# Side-chain swaps in a minibinder for UPF0102 protein A2776_01395

The target is the bacterial UPF0102 protein A2776_01395.

Target sequence: MRIVNPVAVLGENFACEYLKNKKYKIIERNFRKKYEEIDIIAVQGSTLVFIEVKARTSGSFGSPFEGISSSKLRHLVQLAQFYKLLHPNLPDNMRIDAIGVTWSNNNNPQIEHLENISGF

Starting binder, 65 residues: SNEELEEIWELFTKIAFTIMEEALEYIEKNAKSEEEAHEQRMKLYQIMAQAMIEVGELLEELAKQ

In silico complex, binder last:
């Protein structure tokens, strides 16, 4: 098995633990349709939350969220709506979040959690 | 050669993630509570990420020589 981007994989794992500690219930990870993917799908209270995770190793440069384009957001919205159709029993209230994980050589990782980065 | 360094990186990451999967199974079976399991998983991911960074930086430095 080849690990294409280990830092990104570990970032997604770490984000999942962060969400569990914040009392999110993780429903599914890496949901794909064709060429699009949602990294984490979770429930917080009565809200279905779709999470995009961005991980990197440089804590001193720019926002990890700079790579989330309006085109990417539109694709995430479409895929989230498709997921809800497949799971009608999950909450109707939906939200898209972003989590940035920044790994450094000698410090605990830094997490940024931006809630509701796109409307439906 | 840079090709050999890339092969070393791929082998390292494959082995490291295999060990991580075993550690995660051990944590699931042996942790005394979900809180303990959570703390152990967070620590495991930190250790793994640090190792990836350190080995990656070493290999990048060797590739410059």
């Amino acid at each position: 098995m080849r690990i294409v981007n280990p830092v990104a994989v570990l970032g997604e794992n770490f984000a999942c633990e962060y969400l569990k500690n914040k009392k999110y219930k993780i429903i599914e990870r890496n949901f794909r349709k064709k060429y699009e993917e949602i990294d984490i799908i979770a429930v917080q209270g009565s809200t279905l939350v779709f999470i995009e995770v961005k991980a990197r190793t440089s804590g001193s440069f720019g926002s990890p969220f700079e790579g989330i384009s309006s085109s990417k957001l539109r694709h995430l919205v479409q895929l989230a709506q498709f997921y809800k159709l497949l799971h009608p029993n999950l909450p109707d209230n939906m939200r898209i979040d972003a989590i940035g994980v920044t790994w450094s050589n000698n410090n605990n990782p830094q997490i940024e959690h931006l809630e509701n980065i796109s409307g439906f | 050669s840079n090709e050999e360094l890339e092969e070393i990186w791929e082998l390292f990451t494959k082995i490291a993630f295999t060990i991580m999967e075993e550690a995660l199974e051990y944590i699931e079976k042996n942790a005394k509570s979900e809180e303990e399991a959570h703390e152990q998983r967070m620590k495991l991911y930190q250790i793994m990420a640090q190792a990836m960074i350190e080995v990656g930086e070493l290999l990048e430095e060797l590739a410059k020589q």

All structures and binding outcomes here are computed predictions, not measurements.

1. Swapping binder phenylalanine 17 to alanine and methionine 20 to valine gives, by the model's reckoning, a far weaker binder than the starting design. In the binder's first helix, Phe17 covers target Ile3, Pro6, Val9 and Leu10, while Met20 grazes Leu10 and Asn13. Both replacements are smaller and no reliable complex emerges, but neither can be blamed individually.

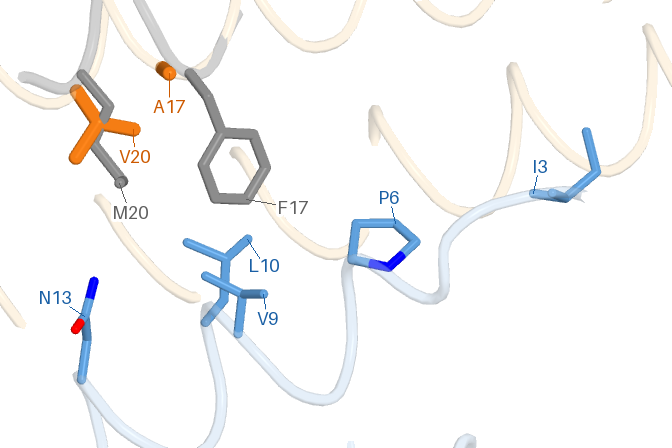
Phenylalanine 17 to alanine and methionine 20 to valine near target Ile3, Pro6, Val9, Leu10 and Asn13, with old side chains gray, new ones orange and target residues blue. In every panel, a dashed line is a polar contact in that particular model; the text follows the consensus of the predictions, so the two can differ.

2. With tyrosine 45 changed to phenylalanine, the binder is predicted to fall far short of the starting design. Tyr45, in its second helix, lies against target Asn13, Phe14 and Glu17, and the variant has no dependable placement. Only a hydroxyl is removed, suggesting that this partly polar site favors a polar tip on the ring.

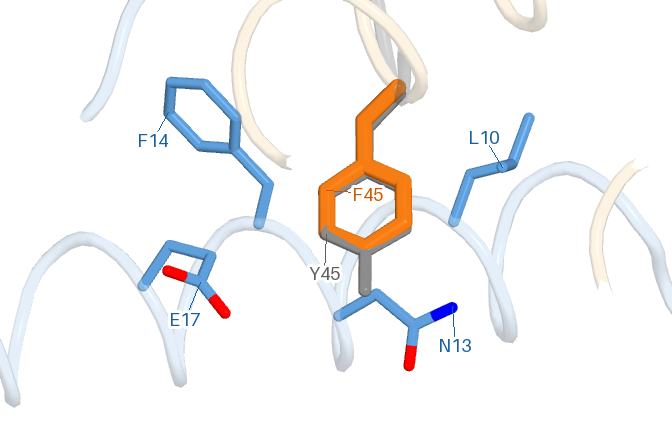
Tyrosine 45 to phenylalanine beside target Asn13, Phe14 and Glu17.

3. After swapping phenylalanine 17 to arginine and isoleucine 53 to leucine, the binder's modelled grip is much looser. Arg17 puts a charge where the ring met nonpolar target residues, and Leu53 reshapes the second-helix side chain resting on target Thr57 and Trp103. Either could explain why the model cannot settle on a complex.

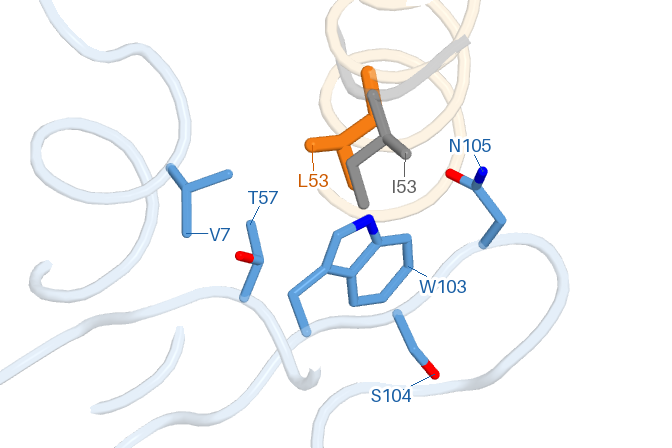
Isoleucine 53 to leucine near target Thr57 and Trp103.

4. Swapping arginine 41 to lysine and isoleucine 53 to methionine places the binder below the starting design in predicted binding. In the second helix, Lys41 keeps the salt bridge to target Glu17, and Met53 extends its contacts beyond target Thr57 and Trp103 to Ser104 and Asn105. Other contacts shift both ways, including binder Glu10 no longer resting against target Arg2, and no clear cause stands out.

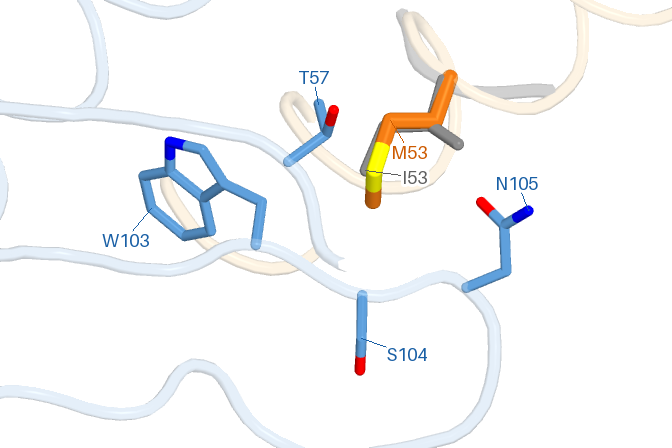
Isoleucine 53 to methionine among target Thr57, Trp103, Ser104 and Asn105.

5. Given isoleucine 53 to lysine alone, the model expects greatly diminished binding. The binder's contact with target Thr57 and Trp103 gives way to an uncertain complex. A flexible, charged side chain is probably a poor substitute for compact hydrocarbon against the tryptophan ring.

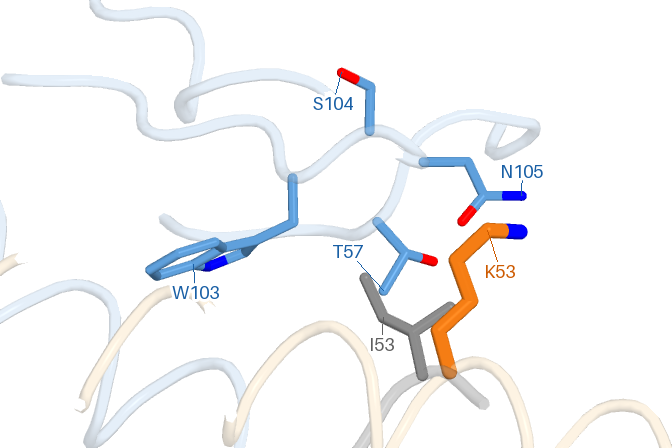
Isoleucine 53 to lysine near target Thr57 and Trp103.

6. Once lysine 14 is swapped to glutamate, the binder is predicted to hold the target more loosely. Lys14, in the first helix, only brushes target Met1, yet reversing its charge leaves no trustworthy complex. That faint contact does not explain the result.

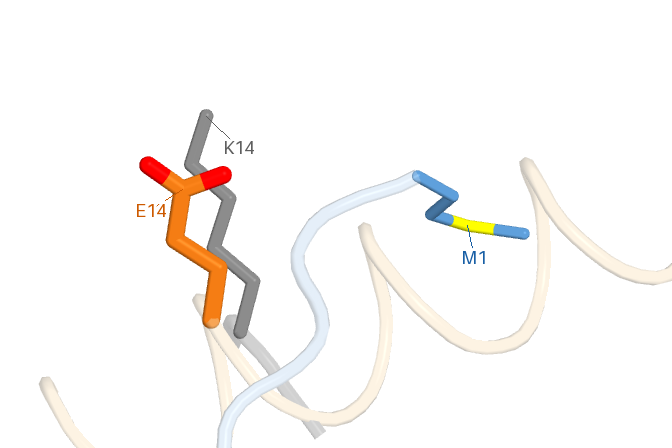
Lysine 14 to glutamate near target Met1.

7. Swapping glutamate 10 to arginine and methionine 52 to glutamine makes a far weaker binder, the model reckons. Binder Glu10, in the first helix, forms a salt bridge with target Arg2, and Met52, in the second, sits on target Pro6. The variant cannot be reliably placed, perhaps through charge repulsion, added polarity against the proline, or both. The starting design remains the best design so far.

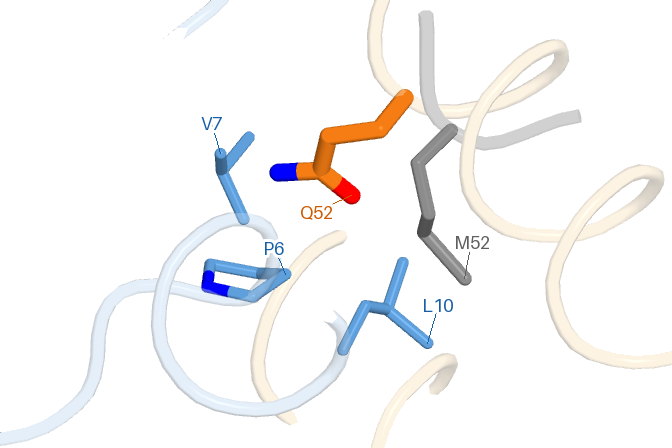
Methionine 52 to glutamine near target Pro6, Val7 and Leu10.

8. With phenylalanine 17 to alanine and histidine 38 to isoleucine, the binder is expected to outbind the starting design. Ala17 gives up the ring's contacts. In the second helix, Ile38 loses histidine's hydrogen bond to target Glu17 but lies against Glu17, Lys20 and Asn21, whose side-chain carbons may suit it. Binder Met20, Glu35 and Met42 gain contacts with target Leu10, Lys23 and Tyr18 respectively, while binder Glu10 and Thr13 lose packing. Neither swap earns the credit alone, though Phe17 is evidently dispensable here. Both carry forward in the new best design so far.

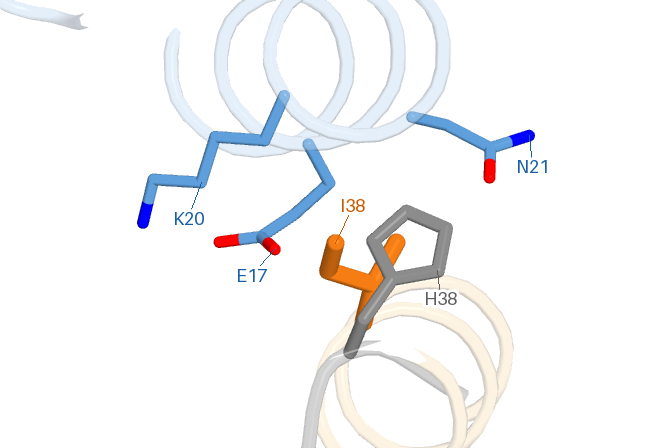
Histidine 38 to isoleucine beside target Glu17, Lys20 and Asn21.

9. With alanine 49 swapped to valine, the predicted grip is far looser than that of the best design so far. Both side chains touch target Leu10 and Trp103, but binder Ile53, one helical turn away, now loses Trp103. The extra methyl groups probably wedge open a close fit.

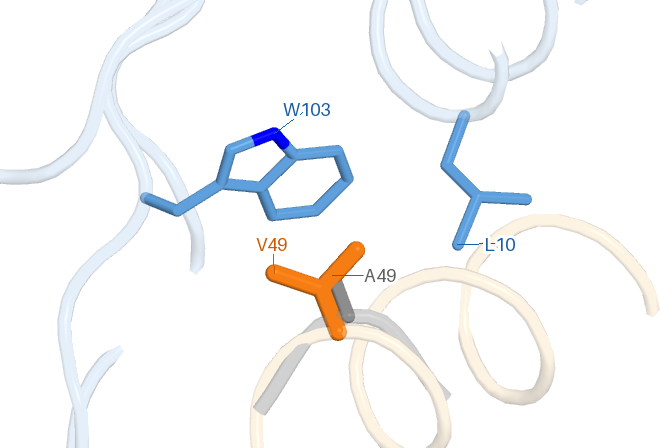
Alanine 49 to valine beside target Leu10 and Trp103.

10. Swapping glutamine 46 to threonine leaves computed binding about level with the best design so far. The shorter second-helix side chain keeps contact with target Pro109 but loses a hydrogen bond to the backbone of Asn107, while binder Glu60 picks up target Ile3. That bond appears dispensable or compensated for, and Gln46 stays.

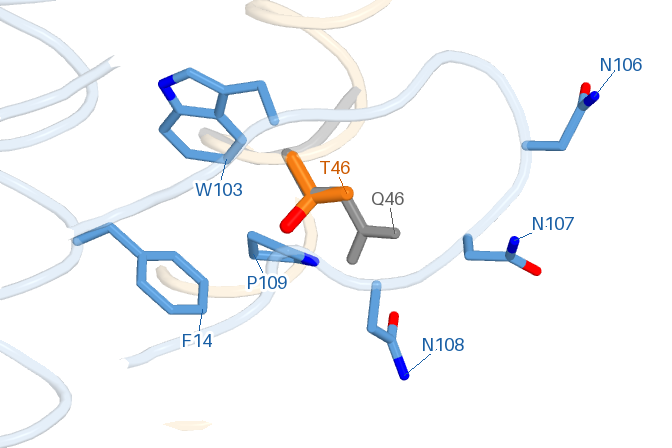
Glutamine 46 to threonine near target Asn107 and Pro109.

11. Given glutamate 6 to lysine and glycine 56 to glutamine, the model expects diminished binding. Binder Glu6, in the first helix, forms a salt bridge with target Arg2, and Gly56, in the second, skims target Ile3. Neither replacement holds a lasting contact. Losing the charge pair is a plausible cause, though Gln56 may contribute.

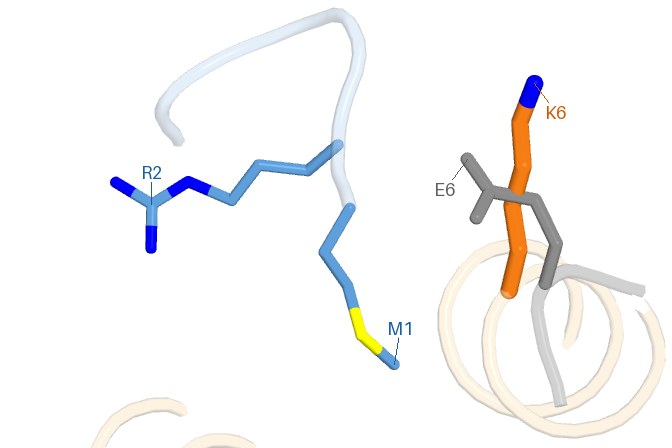
Glutamate 6 to lysine near target Met1 and Arg2.

12. Once glutamate 6 becomes isoleucine and arginine 41 becomes asparagine, the binder is predicted to bind more loosely. Ile6 touches target Met1 instead of pairing with Arg2, and Asn41 still meets target Glu17 but cannot form a salt bridge. Removing a positive charge near target Lys20 apparently does not offset the two lost pairs, whose separate costs are unknown.

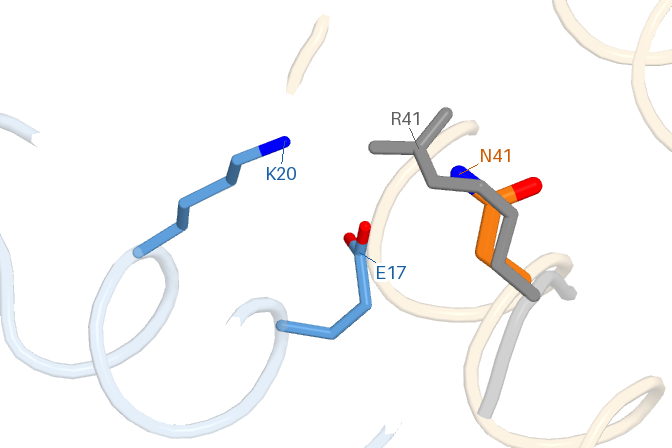
Arginine 41 to asparagine beside target Glu17 and Lys20.

13. Swapping methionine 42 to phenylalanine yields, by the model's estimate, a far weaker binder than the best design so far. Met42 reaches from the second helix to target Phe14, Glu17 and Tyr18, whereas the variant finds no convincing placement. A rigid ring probably cannot fit where methionine bends.

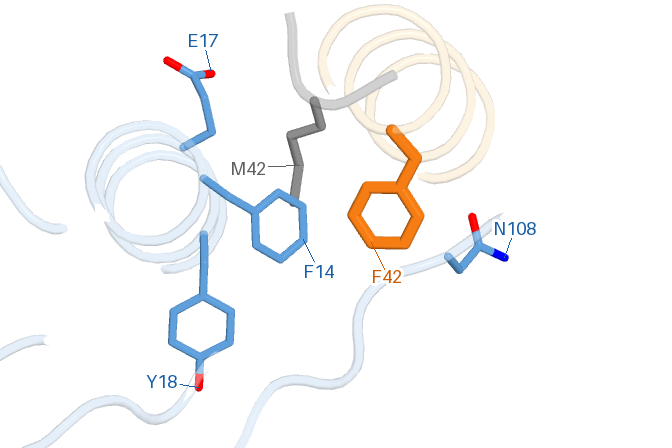
Methionine 42 to phenylalanine near target Phe14, Glu17 and Tyr18.

14. With glutamate 35 changed to phenylalanine, the binder is expected to track the best design so far closely. A salt bridge from the second helix to target Lys23 gives way to a glancing contact with target Asn21. This charge pair seems to add little, perhaps because water competes for it, and Glu35 stays.

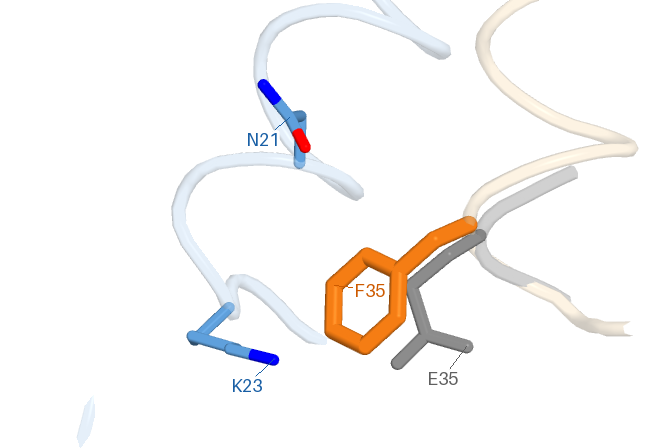
Glutamate 35 to phenylalanine near target Asn21 and Lys23.

15. After swapping glutamate 54 to serine, the binder's modelled grip is tighter than before. Glu54, in the second helix, has no consistent target contact, and Ser54 only grazes target Asn105. However, binder Gln50 gains a hydrogen bond to the backbone of target Asn107, so a small, neutral neighbor may let that loop settle closer. Ser54 joins the best design so far.

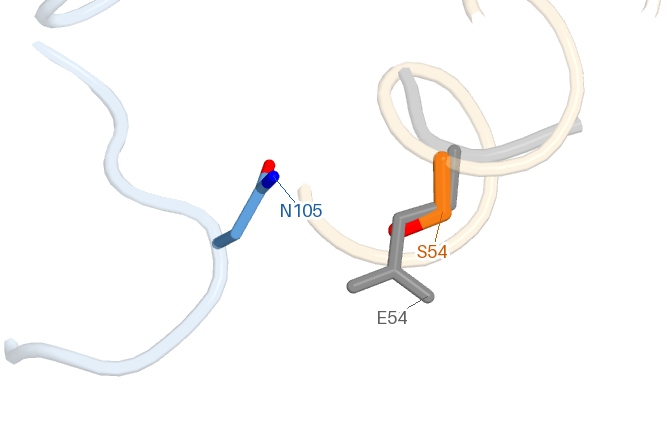
Glutamate 54 to serine near target Asn105.

16. Swapping methionine 48 to glycine puts predicted binding below the best design so far. Binder Met48 rests on target Leu10, which glycine scarcely reaches. The swap likely costs hydrophobic contact and may also loosen the second helix, so Met48 stays.

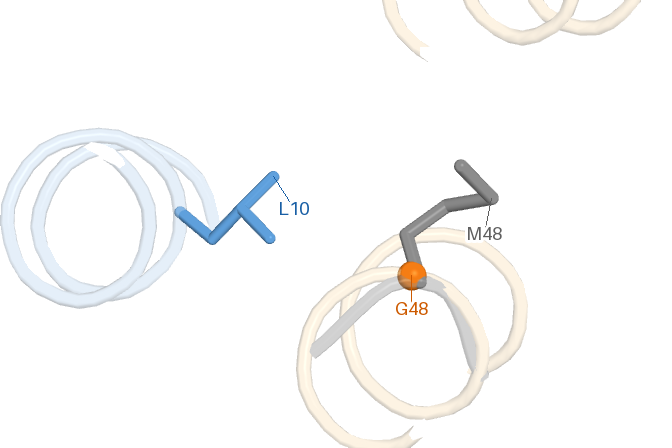
Methionine 48 to glycine beside target Leu10.

The best design overall comes from trial 15 and carries phenylalanine 17 to alanine, histidine 38 to isoleucine and glutamate 54 to serine. It is predicted to bind far better than the starting design, with a confidently modelled interface.

Final binder: SNEELEEIWELFTKIAATIMEEALEYIEKNAKSEEEAIEQRMKLYQIMAQAMISVGELLEELAKQ

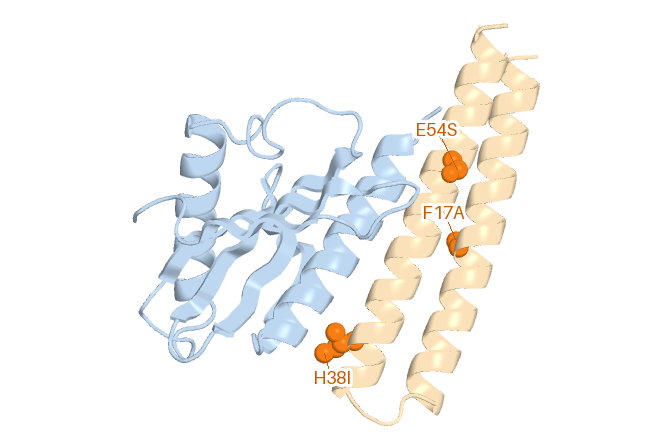
The whole final complex, with the target pale blue, the binder pale orange and side chains that differ from the start as orange spheres.

The predictions favor a binder whose second helix fits closely against target Leu10, Phe14, Glu17 and Trp103. Single swaps support a flexible Met42, a hydroxyl-bearing Tyr45, a hydrophobic Met48, a tiny Ala49 and an uncharged Ile53. They also favor a small, neutral Ser54, with binder Gln50 hydrogen bonding to the target's loop backbone at Ser104 and Asn107.

Paired swaps give less certain support to binder Ile38 together with Ala17, to Met52 against target Pro6, and to charge pairs joining binder Glu6 to target Arg2 and binder Arg41 to target Glu17. Binder positions 35 and 46 each tolerate the one alternative tried. The changes to avoid, on these predictions, are a ring at binder position 42, loss of the hydroxyl at 45, glycine at 48, added bulk at 49, lysine at 53 and glutamate at 14.